Student: How does an antibody grip a site made mostly of loops, where exposed backbone and prolines lie among charged side chains? The target is a bacterial cupin type-2 domain-containing protein.

Target sequence: MAEEPRIIIPSEAPGRKTSGGGDLKFFLQKEDGLTCGTFTMQPGDRLSKNVMAHPGDELYYVLKGPAYCDLPDYDNKRVEIREGQAFLIPAGTKHIPNNIPGKREAVVFYMCTKWP

Starting Fv: VH: DVQLQESGPSLVKPSQTLSLTCSVTGDSVSNGFWSWIRKFPGNRLEYMGYVHDEGPAYYNPSLKSRISITRDTSKNQYYLDLNSVTTEDTATYYCANGGLQYWGQGTLVTVSA VL: DIVLTQSPATLSVTPGNSVSLSCRASQSVSKDLHWYQQKSHESPRLLIKAASIRLSGIPSRFSGSGSGTDFTLSINSVETEDFGMYFCQQDESRPWTFGGGTKLEIK

The two are predicted to dock like this:
Amino acid sequence: MAEEPRIIIPSEAPGRKTSGGGDLKFFLQKEDGLTCGTFTMQPGDRLSKNVMAHPGDELYYVLKGPAYCDLPDYDNKRVEIREGQAFLIPAGTKHIPNNIPGKREAVVFYMCTKWP
Amino acid sequence: DVQLQESGPSLVKPSQTLSLTCSVTGDSVSNGFWSWIRKFPGNRLEYMGYVHDEGPAYYNPSLKSRISITRDTSKNQYYLDLNSVTTEDTATYYCANGGLQYWGQGTLVTVSA
Amino acid sequence: DIVLTQSPATLSVTPGNSVSLSCRASQSVSKDLHWYQQKSHESPRLLIKAASIRLSGIPSRFSGSGSGTDFTLSINSVETEDFGMYFCQQDESRPWTFGGGTKLEIK
Repeated sequence: MAEEPRIIIPSEAPGRKTSGGGDLKFFLQKEDGLTCGTFTMQPGDRLSKNVMAHPGDELYYVLKGPAYCDLPDYDNKRVEIREGQAFLIPAGTKHIPNNIPGKREAVVFYMCTKWP
Repeated sequence: DVQLQESGPSLVKPSQTLSLTCSVTGDSVSNGFWSWIRKFPGNRLEYMGYVHDEGPAYYNPSLKSRISITRDTSKNQYYLDLNSVTTEDTATYYCANGGLQYWGQGTLVTVSA
Repeated sequence: DIVLTQSPATLSVTPGNSVSLSCRASQSVSKDLHWYQQKSHESPRLLIKAASIRLSGIPSRFSGSGSGTDFTLSINSVETEDFGMYFCQQDESRPWTFGGGTKLEIK
């Protein structure tokens, strides 16, 4: 039985601090599938102190930007994702979401097809 | 560059816990996710599960009540514990990275009285 | 669970001939189908990922094709070093599963 429609207010959504000090929120978490929500990073921070990779595909959409993502397997390339842009991270791709060069708070919607 | 090596007992008695260690060099076990796979006599492969730093471990439902996968980042190792083994758990056990590109050499574990 | 059925179970071939190995999924796995080679006393070796992407260092005589439920690994001009087991594996849907394997042996 699916849940009823409801408005989700991000400040009230379940969440936690990430290992890099970011704010991670969960809007939807399916047991064996889709997980989505937002994460927030302050200027100079990275989301996780560790390199991330997930068994599912991940999509970012930048709500408040820019945000950045470093790709260790692509010669540590730093990708800038501007506000209103999406970024696809295929399953298994090592990535480091960050706001290291950023001057203001970054807010990113994320969706991962198989979390973690 | 990434290398994985399994270690642990080669013989385990029924009803005991099978405990294996995977030692990793060339990458950190805190990065991404890390897998255990086993190969039964007769060449049947089974994906057992993985451990992930930023989320819960995943376990094959066929093993969920018996399996635990954990890690120790200070030693750069991750572990397999399989409880209440039977002779049907006799297999070659492999550790591998998340993309299943880098595998350990495998260790045969026999479950026998 | 997604069942991967590999056929034939055993394939006998004279070196120099070409062969095709089949993997059929019980439901669509899109392109999330991977091929491994395993020789006696060795670990599995990833040959082809995502149905058709050959990994670096894998000889060009290996190729993969297919999507959805029907997948093929082709080996053009089989060499003596190619004999062994071949497995397909899907990671589209958990639990991730392997096929039963095809043994490639000398005729």

Tutor: It has to combine hydrogen bonding with close packing. All structures and outcomes here are computed, not measured, and real binding may differ. Numbering runs sequentially along each chain.

Student: Take heavy F to Y at position 33 with D to F at position 53. Where does that stand against the start?

Tutor: Ahead in predicted binding, so it becomes the working design. Heavy Y33 still rests on target A53, H54 and P55. Heavy F53 trades a hydrogen bond to target N50 for packing against S19 and N50. Heavy S30 and light E92 each lose a hydrogen bond. Added packing may compensate, but neither replacement is isolated.

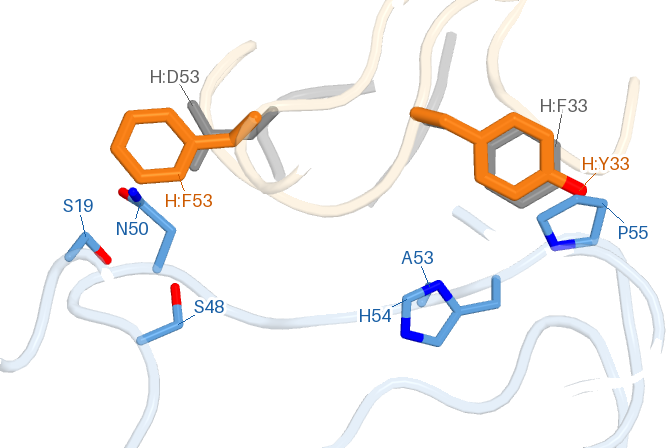
Heavy F to Y at position 33 and D to F at position 53 (old gray, new orange), with target S19, N50 and P55 (blue). Dashes in these pictures mark polar contacts in a single prediction; only those that persist from model to model count as bonds in the text.

Student: Evaluate heavy S to V at position 30 with F to H at position 53.

Tutor: Predicted affinity decreases. Both still touch target N50, and heavy H53 hydrogen-bonds to it, but the packing on target S19 goes.

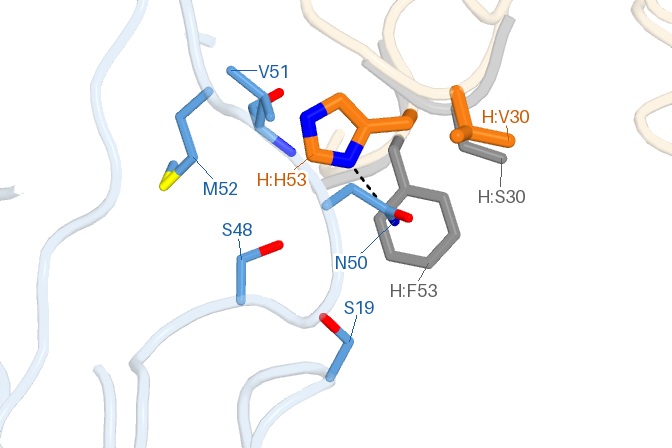
Heavy S to V at position 30 and F to H at position 53, near target S19 and N50.

Student: Does heavy Y to N at position 33 with G to I at position 55 affect binding?

Tutor: Yes, it is expected to weaken it greatly. No reliable complex emerges. Losing the ring against target A53 through P55 could matter, as could bulk near target R16 and P116.

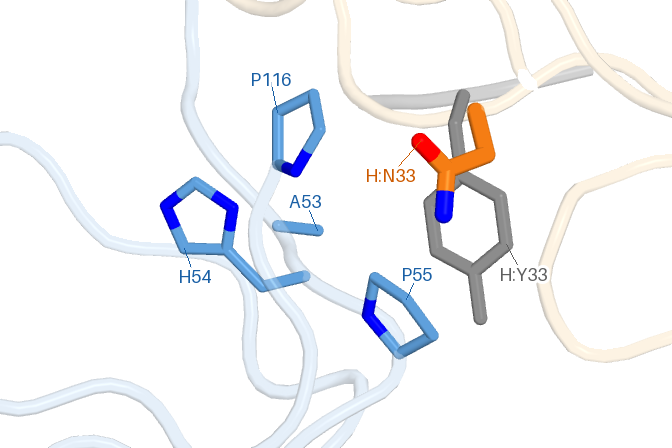
Heavy Y to N at position 33, overlaid on the earlier pose, with target A53, H54 and P55.

Student: True or false: heavy Y to F at position 33 with H to Y at position 52 costs binding.

Tutor: True, the predicted loss is large, and placement becomes uncertain. Heavy H52 normally bonds to target A53's backbone and touches P116. The starting design accommodates heavy F33, so the larger Y52 is the likelier cause.

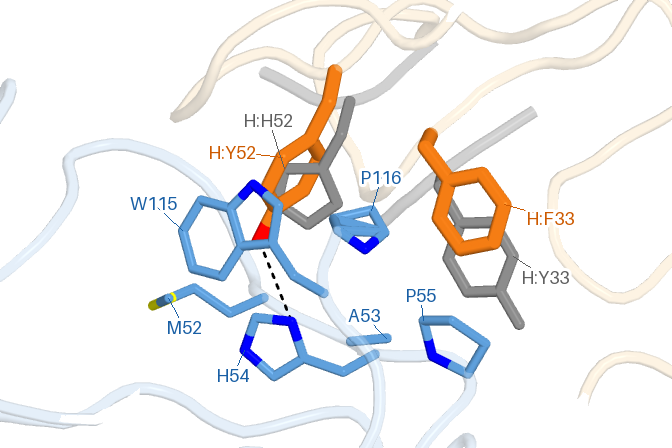
Heavy Y to F at position 33 and H to Y at position 52, near target A53 and P116.

Student: Where does light R to S at position 94 with W to L at position 96 stand?

Tutor: Far behind in the prediction, without a trustworthy pose. In the working design, light R94 hydrogen-bonds to target D32 and W115, while light W96 lies against target P55. Smaller side chains may not reach.

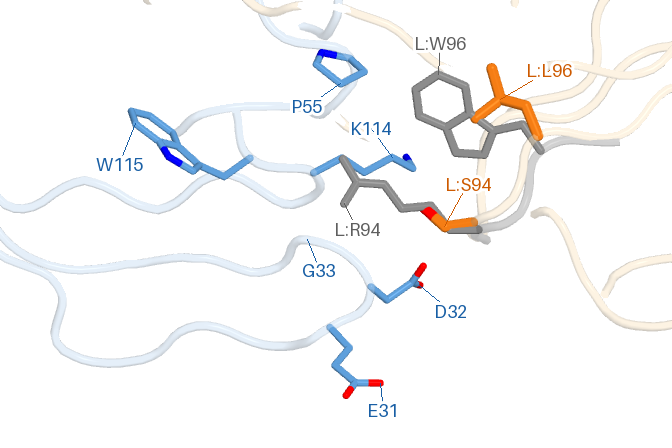
Light R to S at position 94 and W to L at position 96, overlaid on the earlier pose, with target D32, P55 and W115.

Student: Evaluate heavy S to V at position 30 alone.

Tutor: No discernible effect on predicted affinity, so serine stays. Valine also packs against target N50, though contacts with target S19 and W115 lapse elsewhere. This points to heavy H53 as the liability in the earlier pair.

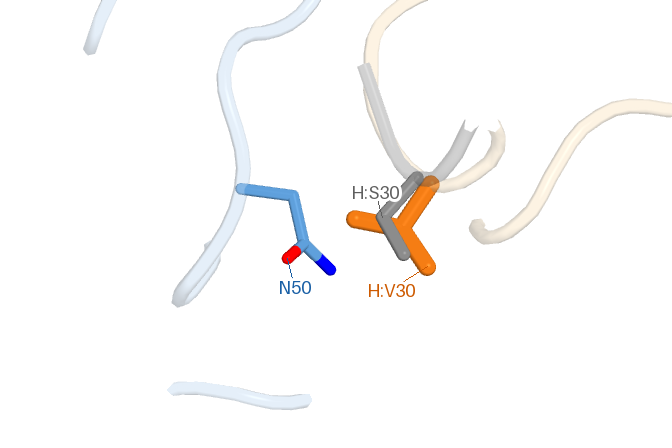
Heavy S to V at position 30, beside target N50.

Student: Does heavy F to T at position 53 with light R to I at position 94 do anything?

Tutor: Yes, modelled binding weakens sharply, with no dependable arrangement. Ring packing on target S19 and N50 and arginine's bond to target W115 are both at stake, so blame cannot be divided.

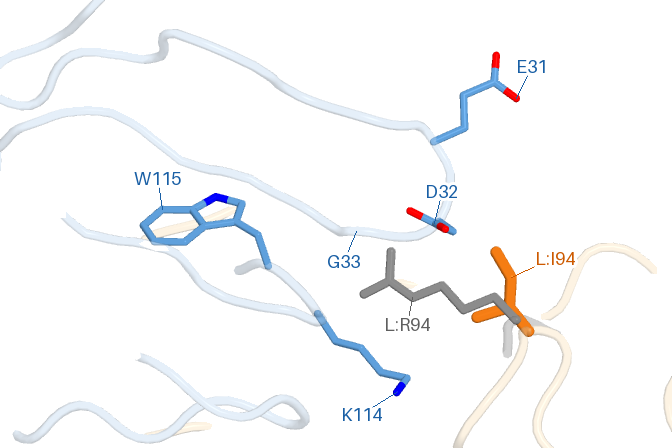
Light R to I at position 94, near target D32 and W115.

Student: True or false: heavy G to Y at position 55 costs binding.

Tutor: True, predicted binding falls steeply and the pose is unresolved. Glycine only grazes target R16 and P116. Perhaps a ring cannot fit, or the loop needs glycine's backbone freedom.

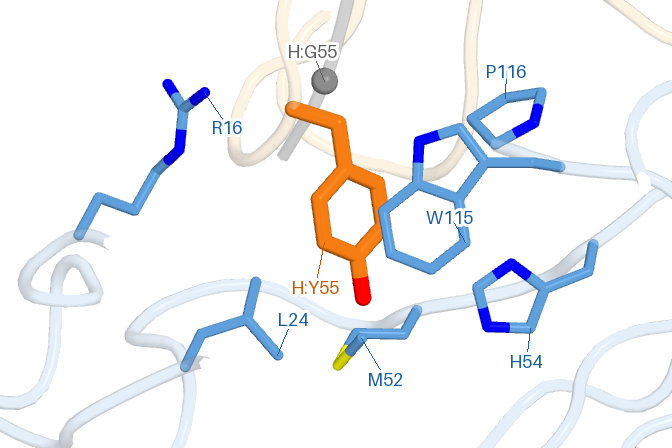
Heavy G to Y at position 55, near target R16 and P116.

Student: Where does heavy Y to V at position 50 with light D to Y at position 32 land?

Tutor: Far behind in computed binding, and not confidently placed. Heavy Y50 ordinarily touches target P55 and bonds to P116's backbone, while light D32 forms a salt bridge with target K114. Either loss could be responsible.

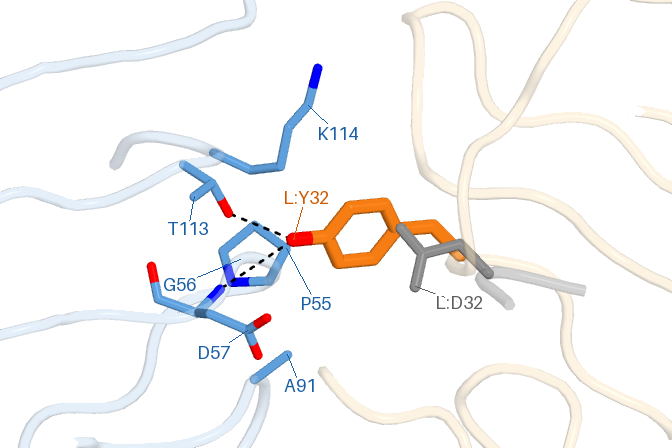
Light D to Y at position 32, near target K114.

Student: Evaluate heavy S to K at position 30.

Tutor: Expected affinity decreases. Serine packs against target N50, whereas lysine hardly meets it. Heavy F53 and E54 also lose contacts at target S19 and S48, suggesting that the long, charged side chain unsettles its neighbours.

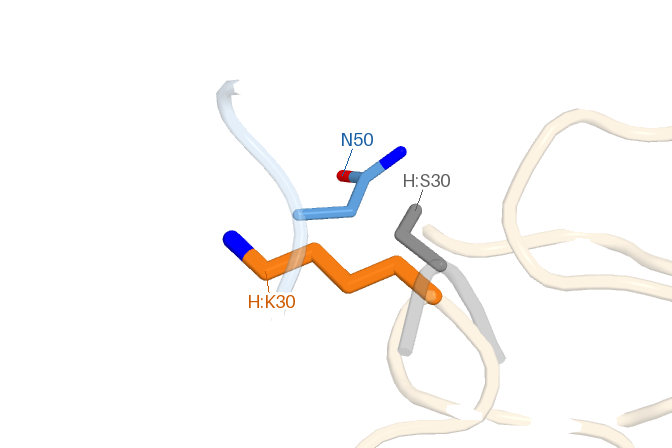
Heavy S to K at position 30, beside target N50.

Student: Does heavy S to Q at position 30 with F to R at position 53 matter?

Tutor: Yes, this step severely weakens predicted binding and leaves the geometry uncertain. Both original residues pack against target N50, where long polar replacements may fit poorly.

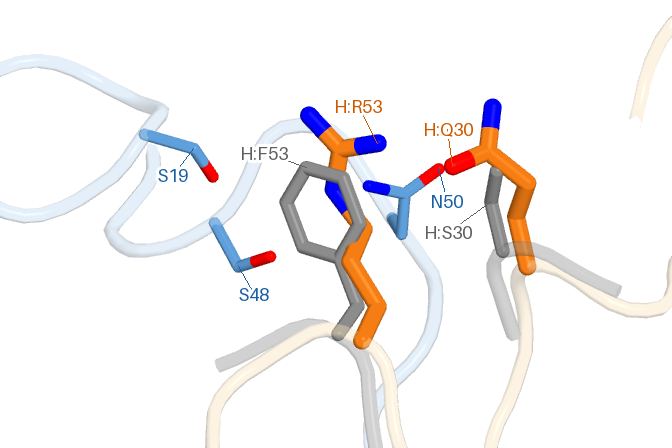
Heavy S to Q at position 30 and F to R at position 53, near target S19 and N50.

Student: True or false: heavy H to N at position 52 costs binding.

Tutor: False, it gains predicted binding and joins the working design. Histidine's bond to target A53's backbone gives way to one with P116's backbone. Heavy F53 shifts its packing from target S19 and N50 to M52 and H54, while its backbone bonds to N50. The smaller asparagine may let the loop settle differently.

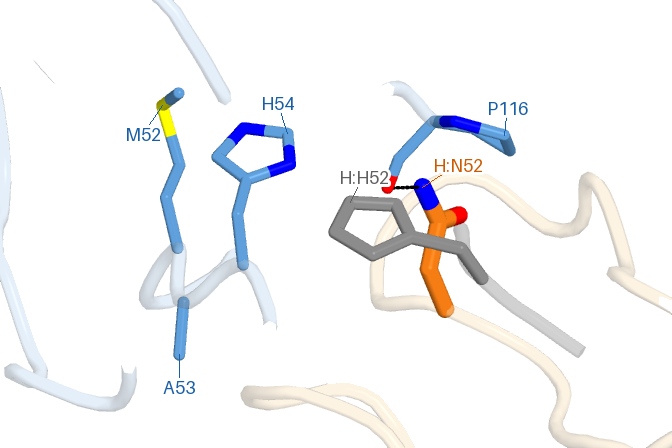
Heavy H to N at position 52, near target A53 and P116.

Student: Where does heavy S to T at position 30 with N to F at position 31 stand?

Tutor: Far behind, by prediction, with no credible pose. Heavy S30 now scarcely touches the target, but heavy N31 hydrogen-bonds to target V51's backbone. Phenylalanine's side chain cannot, making it the likelier culprit.

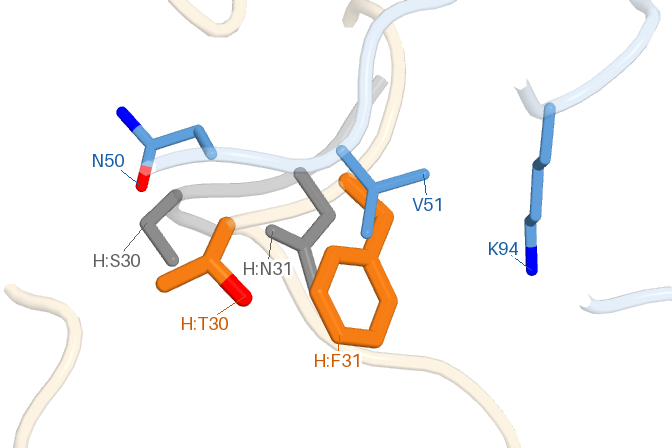
Heavy S to T at position 30 and N to F at position 31, near target N50 and V51.

Student: Evaluate heavy F to Y at position 53 with E to T at position 54.

Tutor: Computed affinity decreases greatly. Heavy Y53 adds a hydrogen bond to target H54, but heavy T54 loses glutamate's bonds to target S19 and S48, perhaps for lack of reach. Light R94 also loses its bond to target W115.

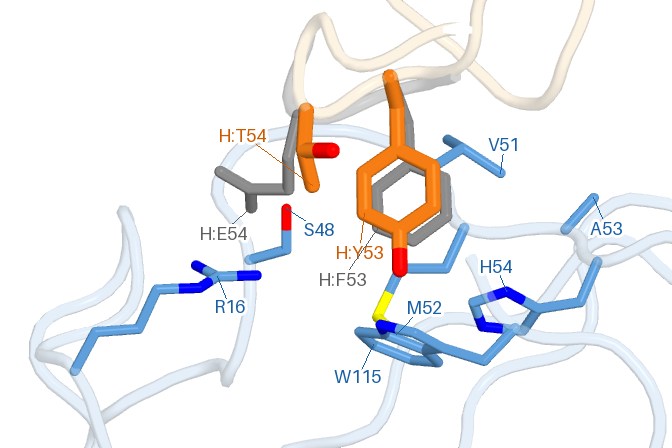
Heavy F to Y at position 53 and E to T at position 54, near target S48 and H54.

Student: Does heavy P to L at position 56 with light D to S at position 91 change anything?

Tutor: Yes, it strengthens predicted binding, and both replacements are kept. Leucine, like proline, packs against target P116. Light position 91 loses a backbone hydrogen bond to target K114, while light R94 gains a bond to target D32's backbone. These contacts do not clearly explain the gain.

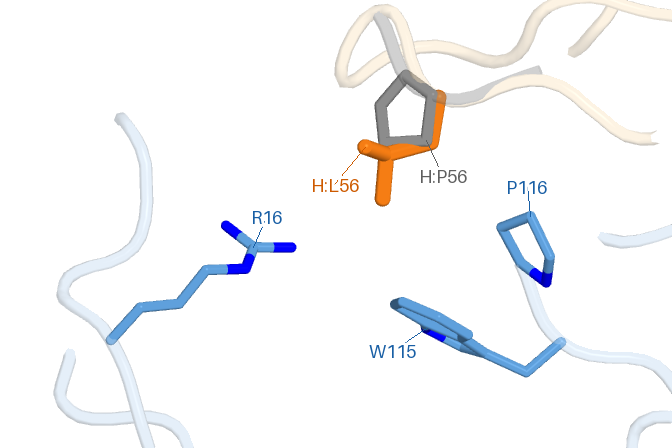
Heavy P to L at position 56, near target P116.

Student: True or false: light E to Y at position 92 costs binding.

Tutor: False, modelled binding is about the same, and glutamate stays. Both residues bond to target K114 through their own backbone, which may explain the tolerance.

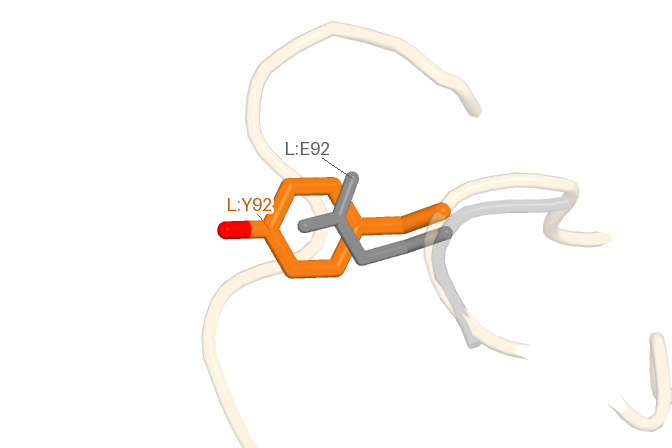
Light E to Y at position 92, with no target residue close enough to draw.

Student: Where does heavy G to R at position 32 with Y to I at position 33 stand?

Tutor: Far behind in expected binding, with no settled placement. Heavy G32 normally pairs backbone to backbone with target V51. Arginine might disrupt that pairing, and isoleucine removes the ring against target A53 through P55.

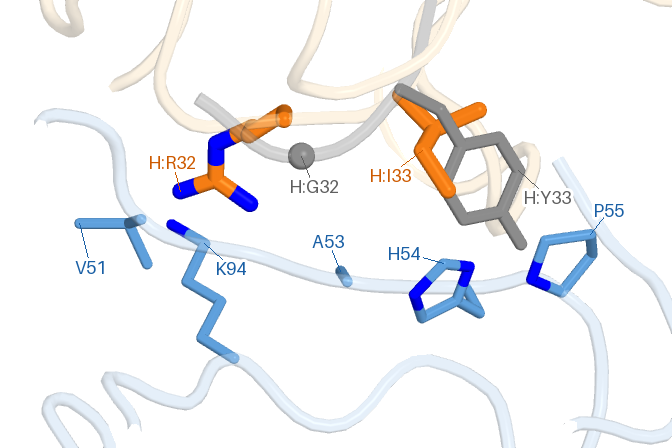
Heavy G to R at position 32 and Y to I at position 33, overlaid on the earlier pose, with target V51 and P55.

Student: Evaluate heavy S to V at position 30 with A to Y at position 57.

Tutor: Predicted affinity is essentially unchanged, so neither is kept. Valine swaps a backbone hydrogen bond to target N50 for packing, and tyrosine, like alanine, merely brushes target P116.

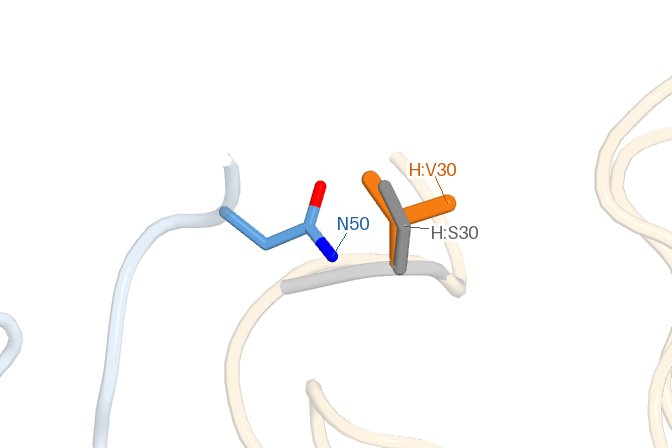
Heavy S to V at position 30, beside target N50.

Student: Which design comes out best?

Tutor: The one carrying heavy Y33, N52, F53 and L56 with light S91. It is predicted to bind far better than the start, with a confidently modelled interface.

Final design: VH: DVQLQESGPSLVKPSQTLSLTCSVTGDSVSNGYWSWIRKFPGNRLEYMGYVNFEGLAYYNPSLKSRISITRDTSKNQYYLDLNSVTTEDTATYYCANGGLQYWGQGTLVTVSA VL: DIVLTQSPATLSVTPGNSVSLSCRASQSVSKDLHWYQQKSHESPRLLIKAASIRLSGIPSRFSGSGSGTDFTLSINSVETEDFGMYFCQQSESRPWTFGGGTKLEIK

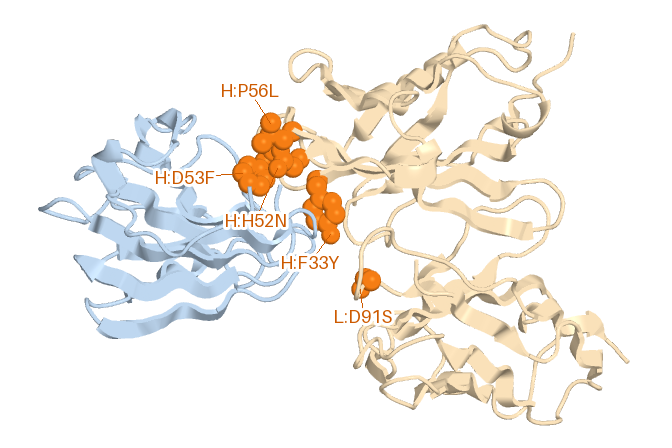
The final complex, with target pale blue, binder pale orange and side chains changed from the start as orange spheres.

Student: What does this target want from a binder?

Tutor: The predictions favor aromatic rings around target P55, from heavy Y33, heavy Y50 and light W96, plus nonpolar packing by heavy F53 on target M52 and H54 and by heavy L56 on target P116. They favor hydrogen bonds to the target's backbone from heavy N31, heavy G32 and light R94, a long polar heavy E54, and a compact heavy N52. Heavy D27 pairs with target K94 but is never varied, and many other preferences rest on paired replacements.

Light 92 and heavy 57 appear tolerant. The predictions argue against lysine at heavy 30, bulk at heavy 55 and probably 52, and stripping away the rings around target P55.